# A minibinder against THEM4, side chain by side chain

Our target was acyl-coenzyme A thioesterase THEM4. The site was a patch of strands and adjoining loops, where hydrophobic side chains lay among lysines and arginines.

The target sequence: MKTNCTHKQPNAGSCFVCGRDNPVGLRMQFYDDGKDTVCSDFTPDQRYQGYPEIVHGGILASILDEVVGRVAMIGDHHRFMMTVNLKVQYRLPVVVDTPLHAVGKVIRIKGRIGKAEGKIFLPDGSVACEAELTLADMPAAIATQSRIEALGWQVDPD

The starting minibinder, 64 residues long: SVAALLRSDDPKDGDKALEVLAQDVKDGKITIDEAIAVIKSFNNETTKDLNDSELRFILRQLMQ

Computed backbone of the complex, before any changes:
């Protein structure tokens, strides 16, 4: 469970999850261990609730989608994989203002196809939800240098 | 051949097979369902764990 997630990953400008300039986004920051694991911490407040005081399941899914998809860029910040399939299992409700620890981990990457998994942990170490993802490399026609620059893709200071 | 690429253990060959099949679908030489059936008739390490919906999504992306 504990990993050495000390290598900071880039953020976009407008992404809902990591976009530094998205006024309605989560603005999360991500770190990896240089090997197979991505981590991020986030404390959702009442803006992210569904039922009163309960974090909306879609927020948790977006966190899982992002933290897991980012395994592709460990060692190469310009390798972008698209989510082909996202399967989420919700196990425990998340109360707003609860500090969450999100972890994404590679299962395997073969050629342009990847399988990876993720978990969101509560402070007591229990798993609130988890996901399995199928990932595929972004086609070269879409992942051009000019589109990467338009993304605002850079590592931001802490 | 596509069959030779799909029998190979080299991930680059599996990737190439997907590209060739996507182009054949784009060119109207085969249907997307026929491309999926060809892929599933092999036990390729790149594609063996993909279901039909995942394969369809990937092939459609490559056809752009």
């Amino acid at each position: 469970m504990k990993t050495n997630c000390t290598h900071k990953q880039p953020n976009a400008g407008s992404c809902f999850v990591c976009g530094r300039d998205n006024p309605v986004g989560l603005r999360m920051q991500f770190y990896d261990d240089g090997k197979d694991t991505v981590c991020s911490d986030f404390t959702p407040d009442q803006r992210y609730q569904g039922y009163p005081e309960i974090v909306h399941g879609g927020i948790l899914a977006s966190i899982l989608d992002e933290v897991v998809g980012r395994v592709a860029m460990i060692g190469d910040h310009h390798r972008f994989m698209m989510t082909v399939n996202l399967k989420v299992q919700y196990r425990l409700p998340v109360v707003v203002d609860t500090p969450l620890h999100a972890v994404g981990k590679v299962i395997r990457i073969k050629g342009r196809i990847g399988k990876a998994e993720g978990k969101i942990f509560l402070p007591d170490g229990s798993v609130a939800c988890e996901a399995e993802l199928t990932l595929a490399d972004m086609p070269a026609a879409i992942a051009t240098q000019s589109r990467i620059e338009a993304l605002g893709w850079q590592v931001d200071p802490d | 051949s596509v069959a030779a690429l799909l029998r190979s253990d080299d991930p680059k060959d599996g990737d190439k097979a997907l590209e060739v099949l996507a182009q054949d679908v784009k060119d109207g030489k085969i249907t997307i369902d026929e491309a999926i059936a060809v892929i599933k008739s092999f036990n390729n390490e790149t594609t063996k764990d993909l279901n039909d919906s995942e394969l369809r999504f990937i092939l459609r992306q490559l056809m752009q």

Every structure here, and every shift in binding, came from computation and was never checked by experiment.

At the start, the binder's fourth helix laid E54, F57, I58 and Q61 against the target's strands. In the loop before it, T46 and L50 touched target I113, while D49 paired with target R108. From the second helix, D15, L18 and E19 gathered around target R112. Each design was made from the best one so far, which we'll call the template.

## The binder's loop and fourth helix

We begin in the binder's loop with L50E, which ranked far worse than the starting design. The leucine had rested against target I113, and the mutant could not be placed on the target with confidence. Presumably a charged group was a poor substitute in that hydrophobic contact.

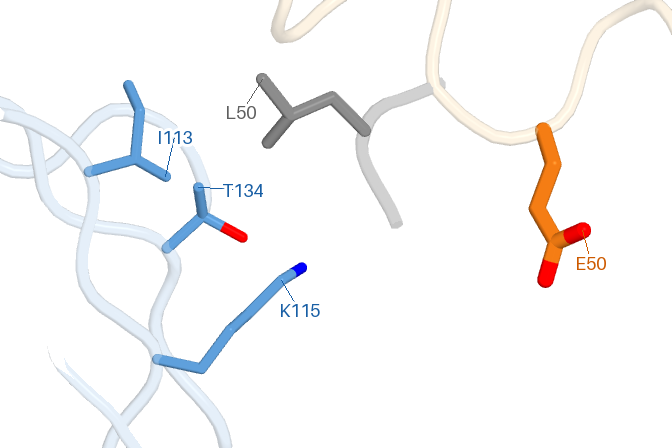
L50E is overlaid on the earlier design's pose near target I113, K115 and T134, with the old side chain in gray, the new one in orange and target residues in blue. In every panel, a dashed line is a polar contact in that particular model; the description keeps to bonds found in a majority of the models.

On the fourth helix, E54Q also ranked far worse. The glutamate had touched target V84, hydrogen-bonded to N85 and T134, and formed a salt bridge with K115. Glutamine has nearly the same shape and can still make hydrogen bonds, yet no reliable complex emerged, which pointed to the missing charge.

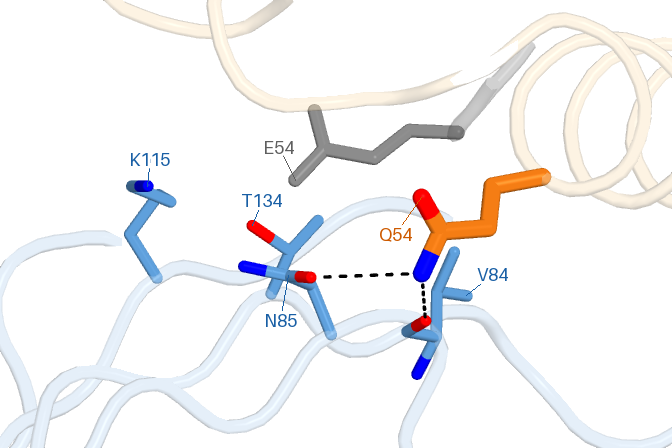
E54Q is shown with target V84, N85, K115 and T134.

Reversing that charge with E54K gave another far worse design, again without a dependable binding position. A lysine here would have faced target K115, probably turning an attraction into a repulsion.

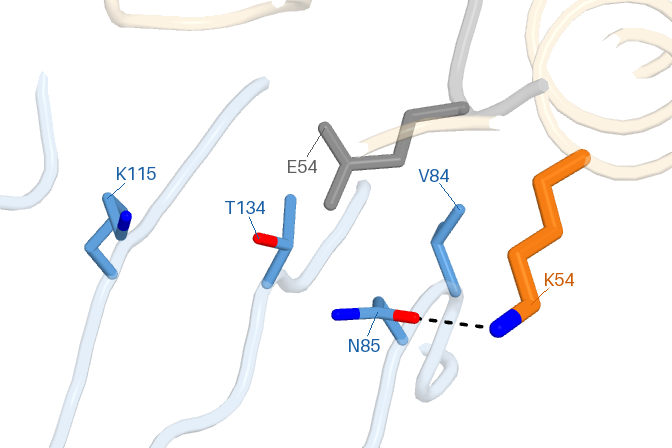
E54K appears among target V84, N85, K115 and T134.

Two turns along the helix, Q61M ranked better and became the template. Glutamine had touched only target M82, whereas methionine reached P139 as well. A flexible, nonpolar side chain likely suited those two hydrophobic neighbors, even though binder L18 lost contact with target R112, and binder I58 with target A136.

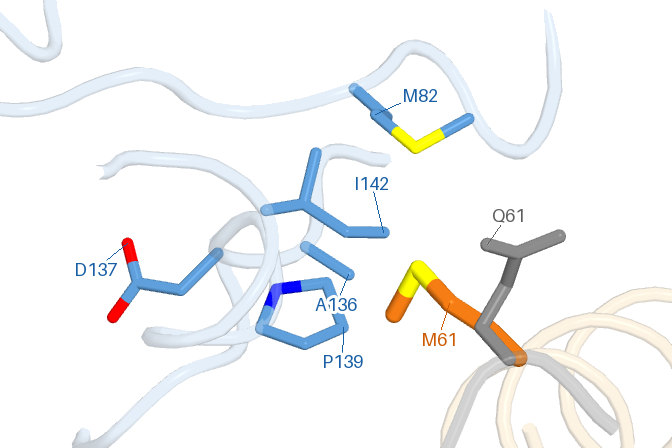
Q61M is drawn beside target M82, A136, P139 and I142.

Against this new template, I58F ranked far worse. The isoleucine, on the same face of the helix, had nestled against target V84 and I113, and with phenylalanine the binder's placement became uncertain. Both residues are hydrophobic, so the trouble was probably the size or shape of the ring.

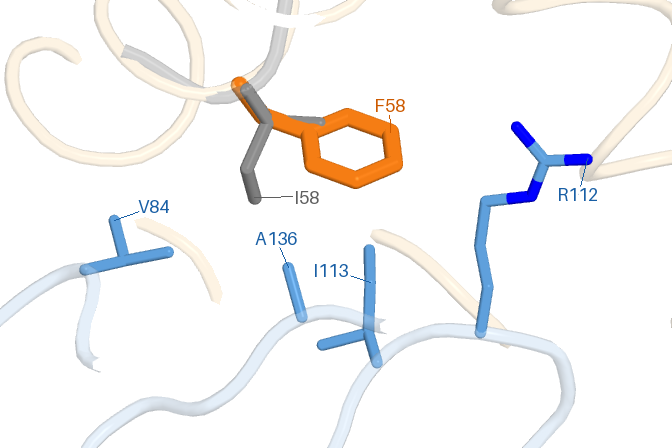
I58F is shown with target V84, R112, I113 and A136.

E54Q came up again, now alongside M61, and once more ranked far worse. The template's glutamate still held target N85, T134 and K115, while the mutant yielded no trustworthy arrangement. Apparently the methionine could not make up for the lost charge.

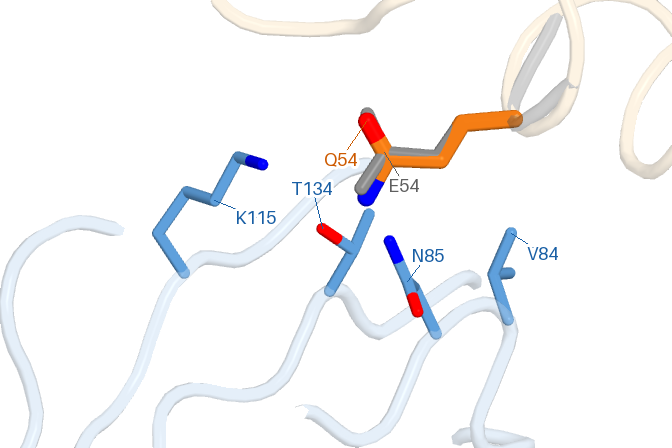
E54Q is superimposed on the earlier design's pose beside target V84, N85, K115 and T134.

Near the end of the helix, L62F left the ranking about the same, so the template kept its leucine. Either side chain leaned on target R112, and an added contact between binder M61 and target A136 brought no evident benefit. There seemed to be room for a ring here, but no reward for it.

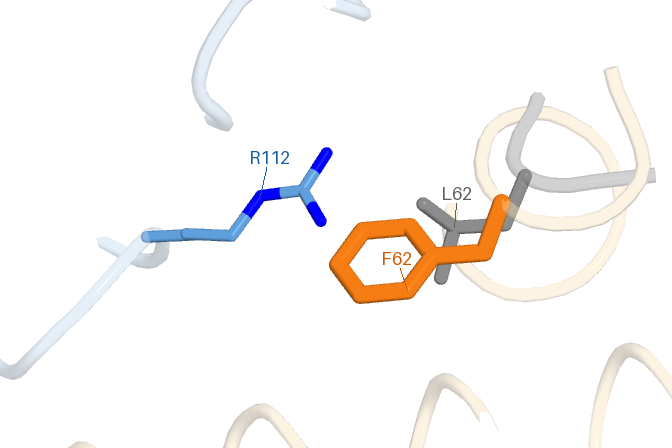
L62F is seen next to target R112.

## Around target I113 and the neighboring strands

Back in the binder's loop, L50E ranked worse when made on the template carrying M61. This time the glutamate could be seen touching target I113 and forming a salt bridge with K115. That ion pair probably failed to repay the cost of replacing a hydrophobic side chain and drawing a charge partly out of water.

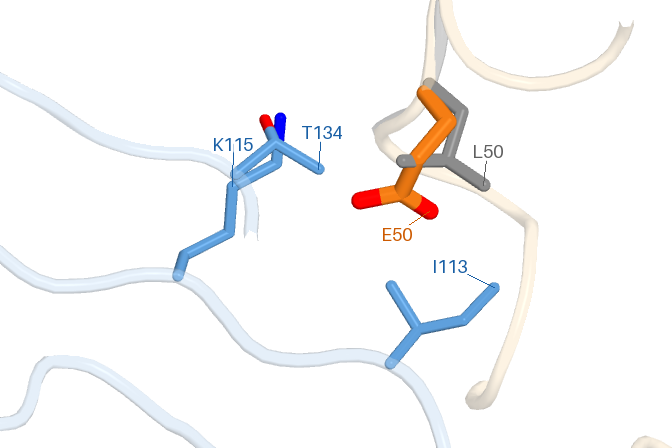
L50E appears with target I113, K115 and T134.

In the same loop, T46V ranked better, and it joined Q61M in the template. Valine replaces threonine's hydroxyl with a methyl group, and it kept the contact with target I113 while adding one with K110. Elsewhere, binder L18 regained target R112 and binder I58 regained target A136, although binder E45 lost a salt bridge to K110. A plausible reading is that this spot preferred a wholly nonpolar side chain of similar size.

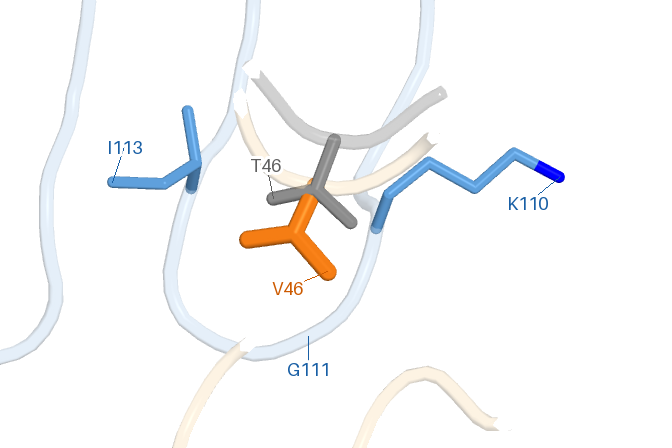
T46V is shown beside target K110, G111 and I113.

On the fourth helix, M61F produced a design that ranked worse. The ring kept methionine's partners, target M82 and P139, and also reached M138 and I142, but binder I58 lost contact with target A136. Perhaps the rigid ring altered how the helix sat. Touching more of the target did not guarantee stronger predicted binding.

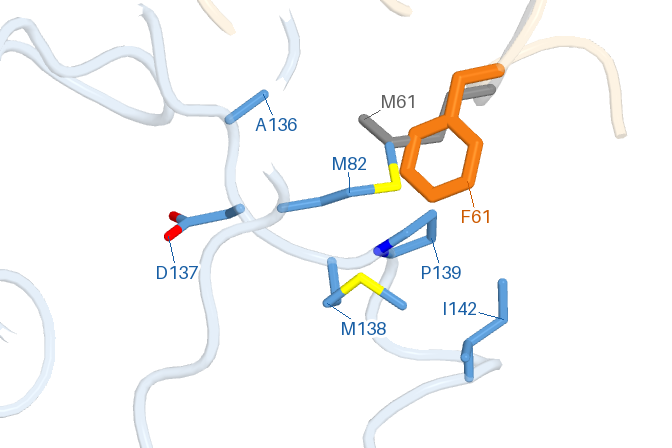
M61F is drawn with target M82, A136, M138, P139 and I142.

The loop mutation L50Y ranked far worse. Where leucine had fitted against target I113, tyrosine left the binder without a convincing position. Together with the glutamate results, this suggested a spot that was unfriendly to both bulk and polarity.

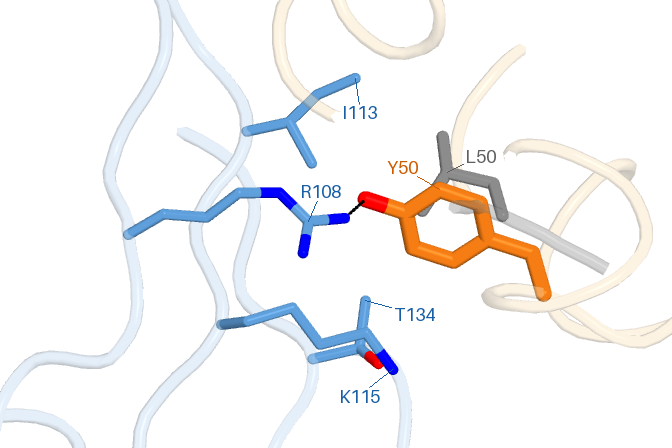
L50Y appears among target R108, I113, K115 and T134.

Shortening the fourth helix's glutamate with E54D made the ranking worse. Aspartate still touched target V84 and hydrogen-bonded to N85, but the hydrogen bond to T134 and the salt bridge to K115 were gone. With one methylene fewer, the charge apparently could not reach its partners.

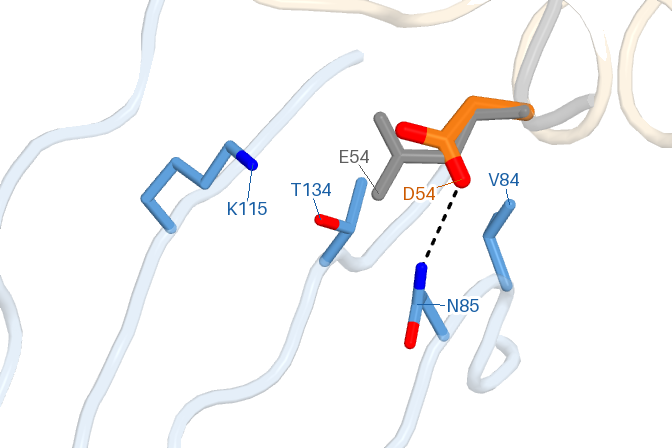
E54D is shown with target V84, N85, K115 and T134.

At the same position, E54M ranked far worse, and no credible complex was found. Methionine offers length and could in principle cover target V84, but it cannot replace glutamate's polar bonds to N85, T134 and K115. The position seemed to need charge and reach together.

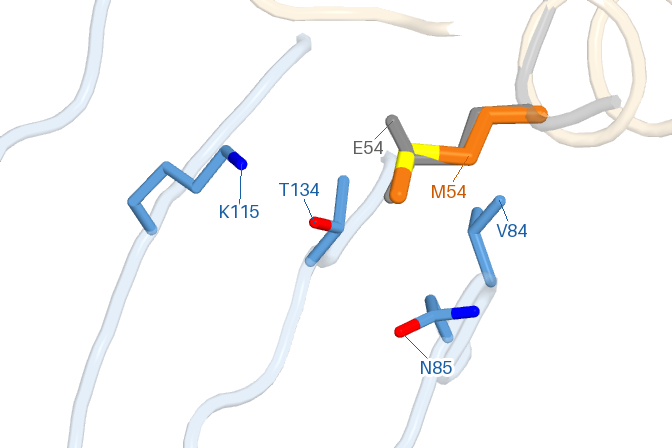
E54M is seen beside target V84, N85, K115 and T134.

## Target R112 and I113

Over on the binder's second helix, E19D ranked better and was carried into the template. Both acids formed a salt bridge with target R112. With aspartate, the backbone of binder D15 gained a hydrogen bond to that arginine, and binder L62 came back into contact with it. The shorter acid may have held R112 where these neighbors could engage it.

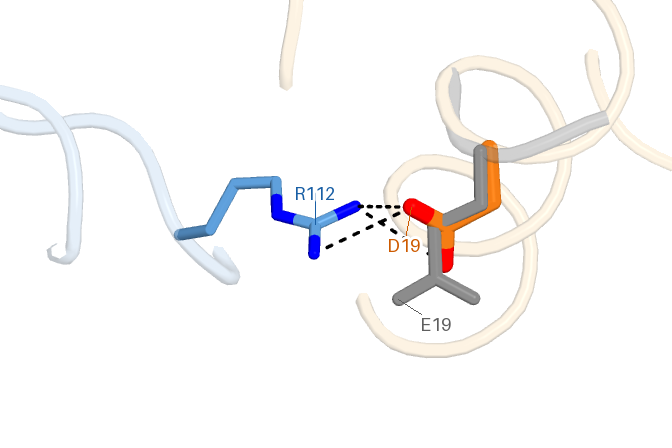
E19D is drawn with target R112.

Next door, L18Y ranked far worse. Leucine had lain against target R112, but tyrosine touched I113 instead. Binder P11 picked up a contact with target K110, while the hydrogen bond from the D15 backbone to R112 disappeared. The larger side chain likely disturbed the fit around the arginine.

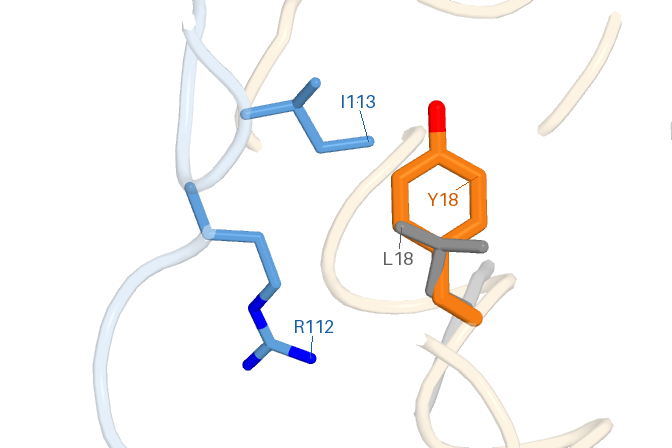
L18Y appears beside target R112 and I113.

With L50V in the loop, the ranking was essentially unchanged, and the template stayed as it was. Valine preserved the contact with target I113, so a smaller aliphatic residue seemed sufficient. Binder D49 gained a contact with target K115, while binder K48 moved near the like charge of target R108, effects that may have offset each other.

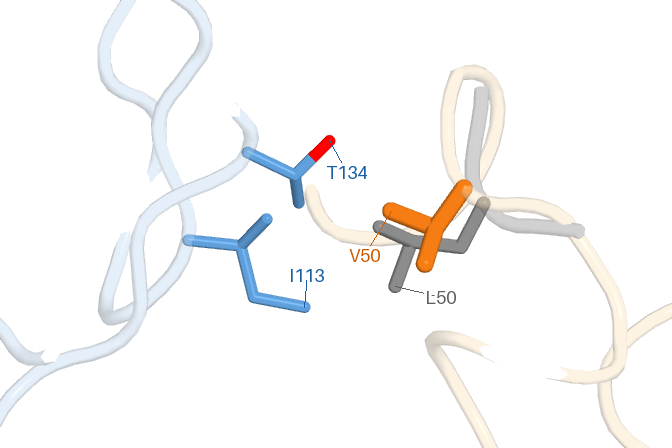
L50V is shown with target I113 and T134.

## The interface as a whole

The best design overall carried E19D/T46V/Q61M and ranked far better than the start, with a confidently predicted interface.

Its sequence: SVAALLRSDDPKDGDKALDVLAQDVKDGKITIDEAIAVIKSFNNEVTKDLNDSELRFILRMLMQ

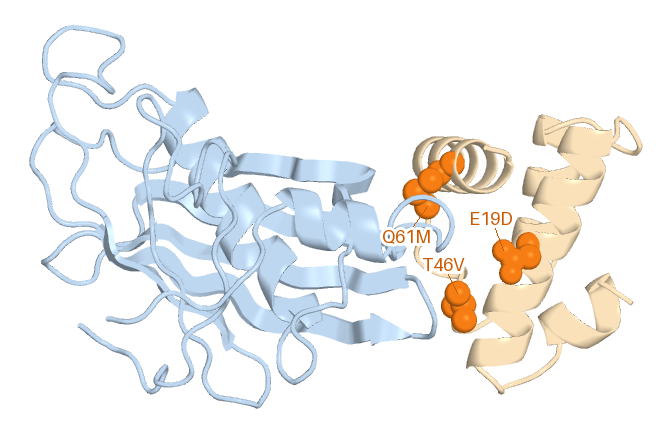
The whole final complex is shown with the target in pale blue, the binder in pale orange and the side chains that differ from the start as orange spheres.

So what did this target want? The predictions favored glutamate at binder position 54, long enough to bond with target N85, T134 and K115 at once. Around it they favored nonpolar side chains of moderate size: valine at 46 and leucine or valine at 50 against target I113, isoleucine at 58 against V84 and I113, and methionine at 61 against M82 and P139. At target R112, they preferred aspartate at binder position 19, with leucine beside it at 18.

They argued against shortening, neutralizing or reversing the acid at 54, and against putting an acid at 50. Aromatic rings ranked worse at 18, 50, 58 and 61, and were merely tolerated at 62.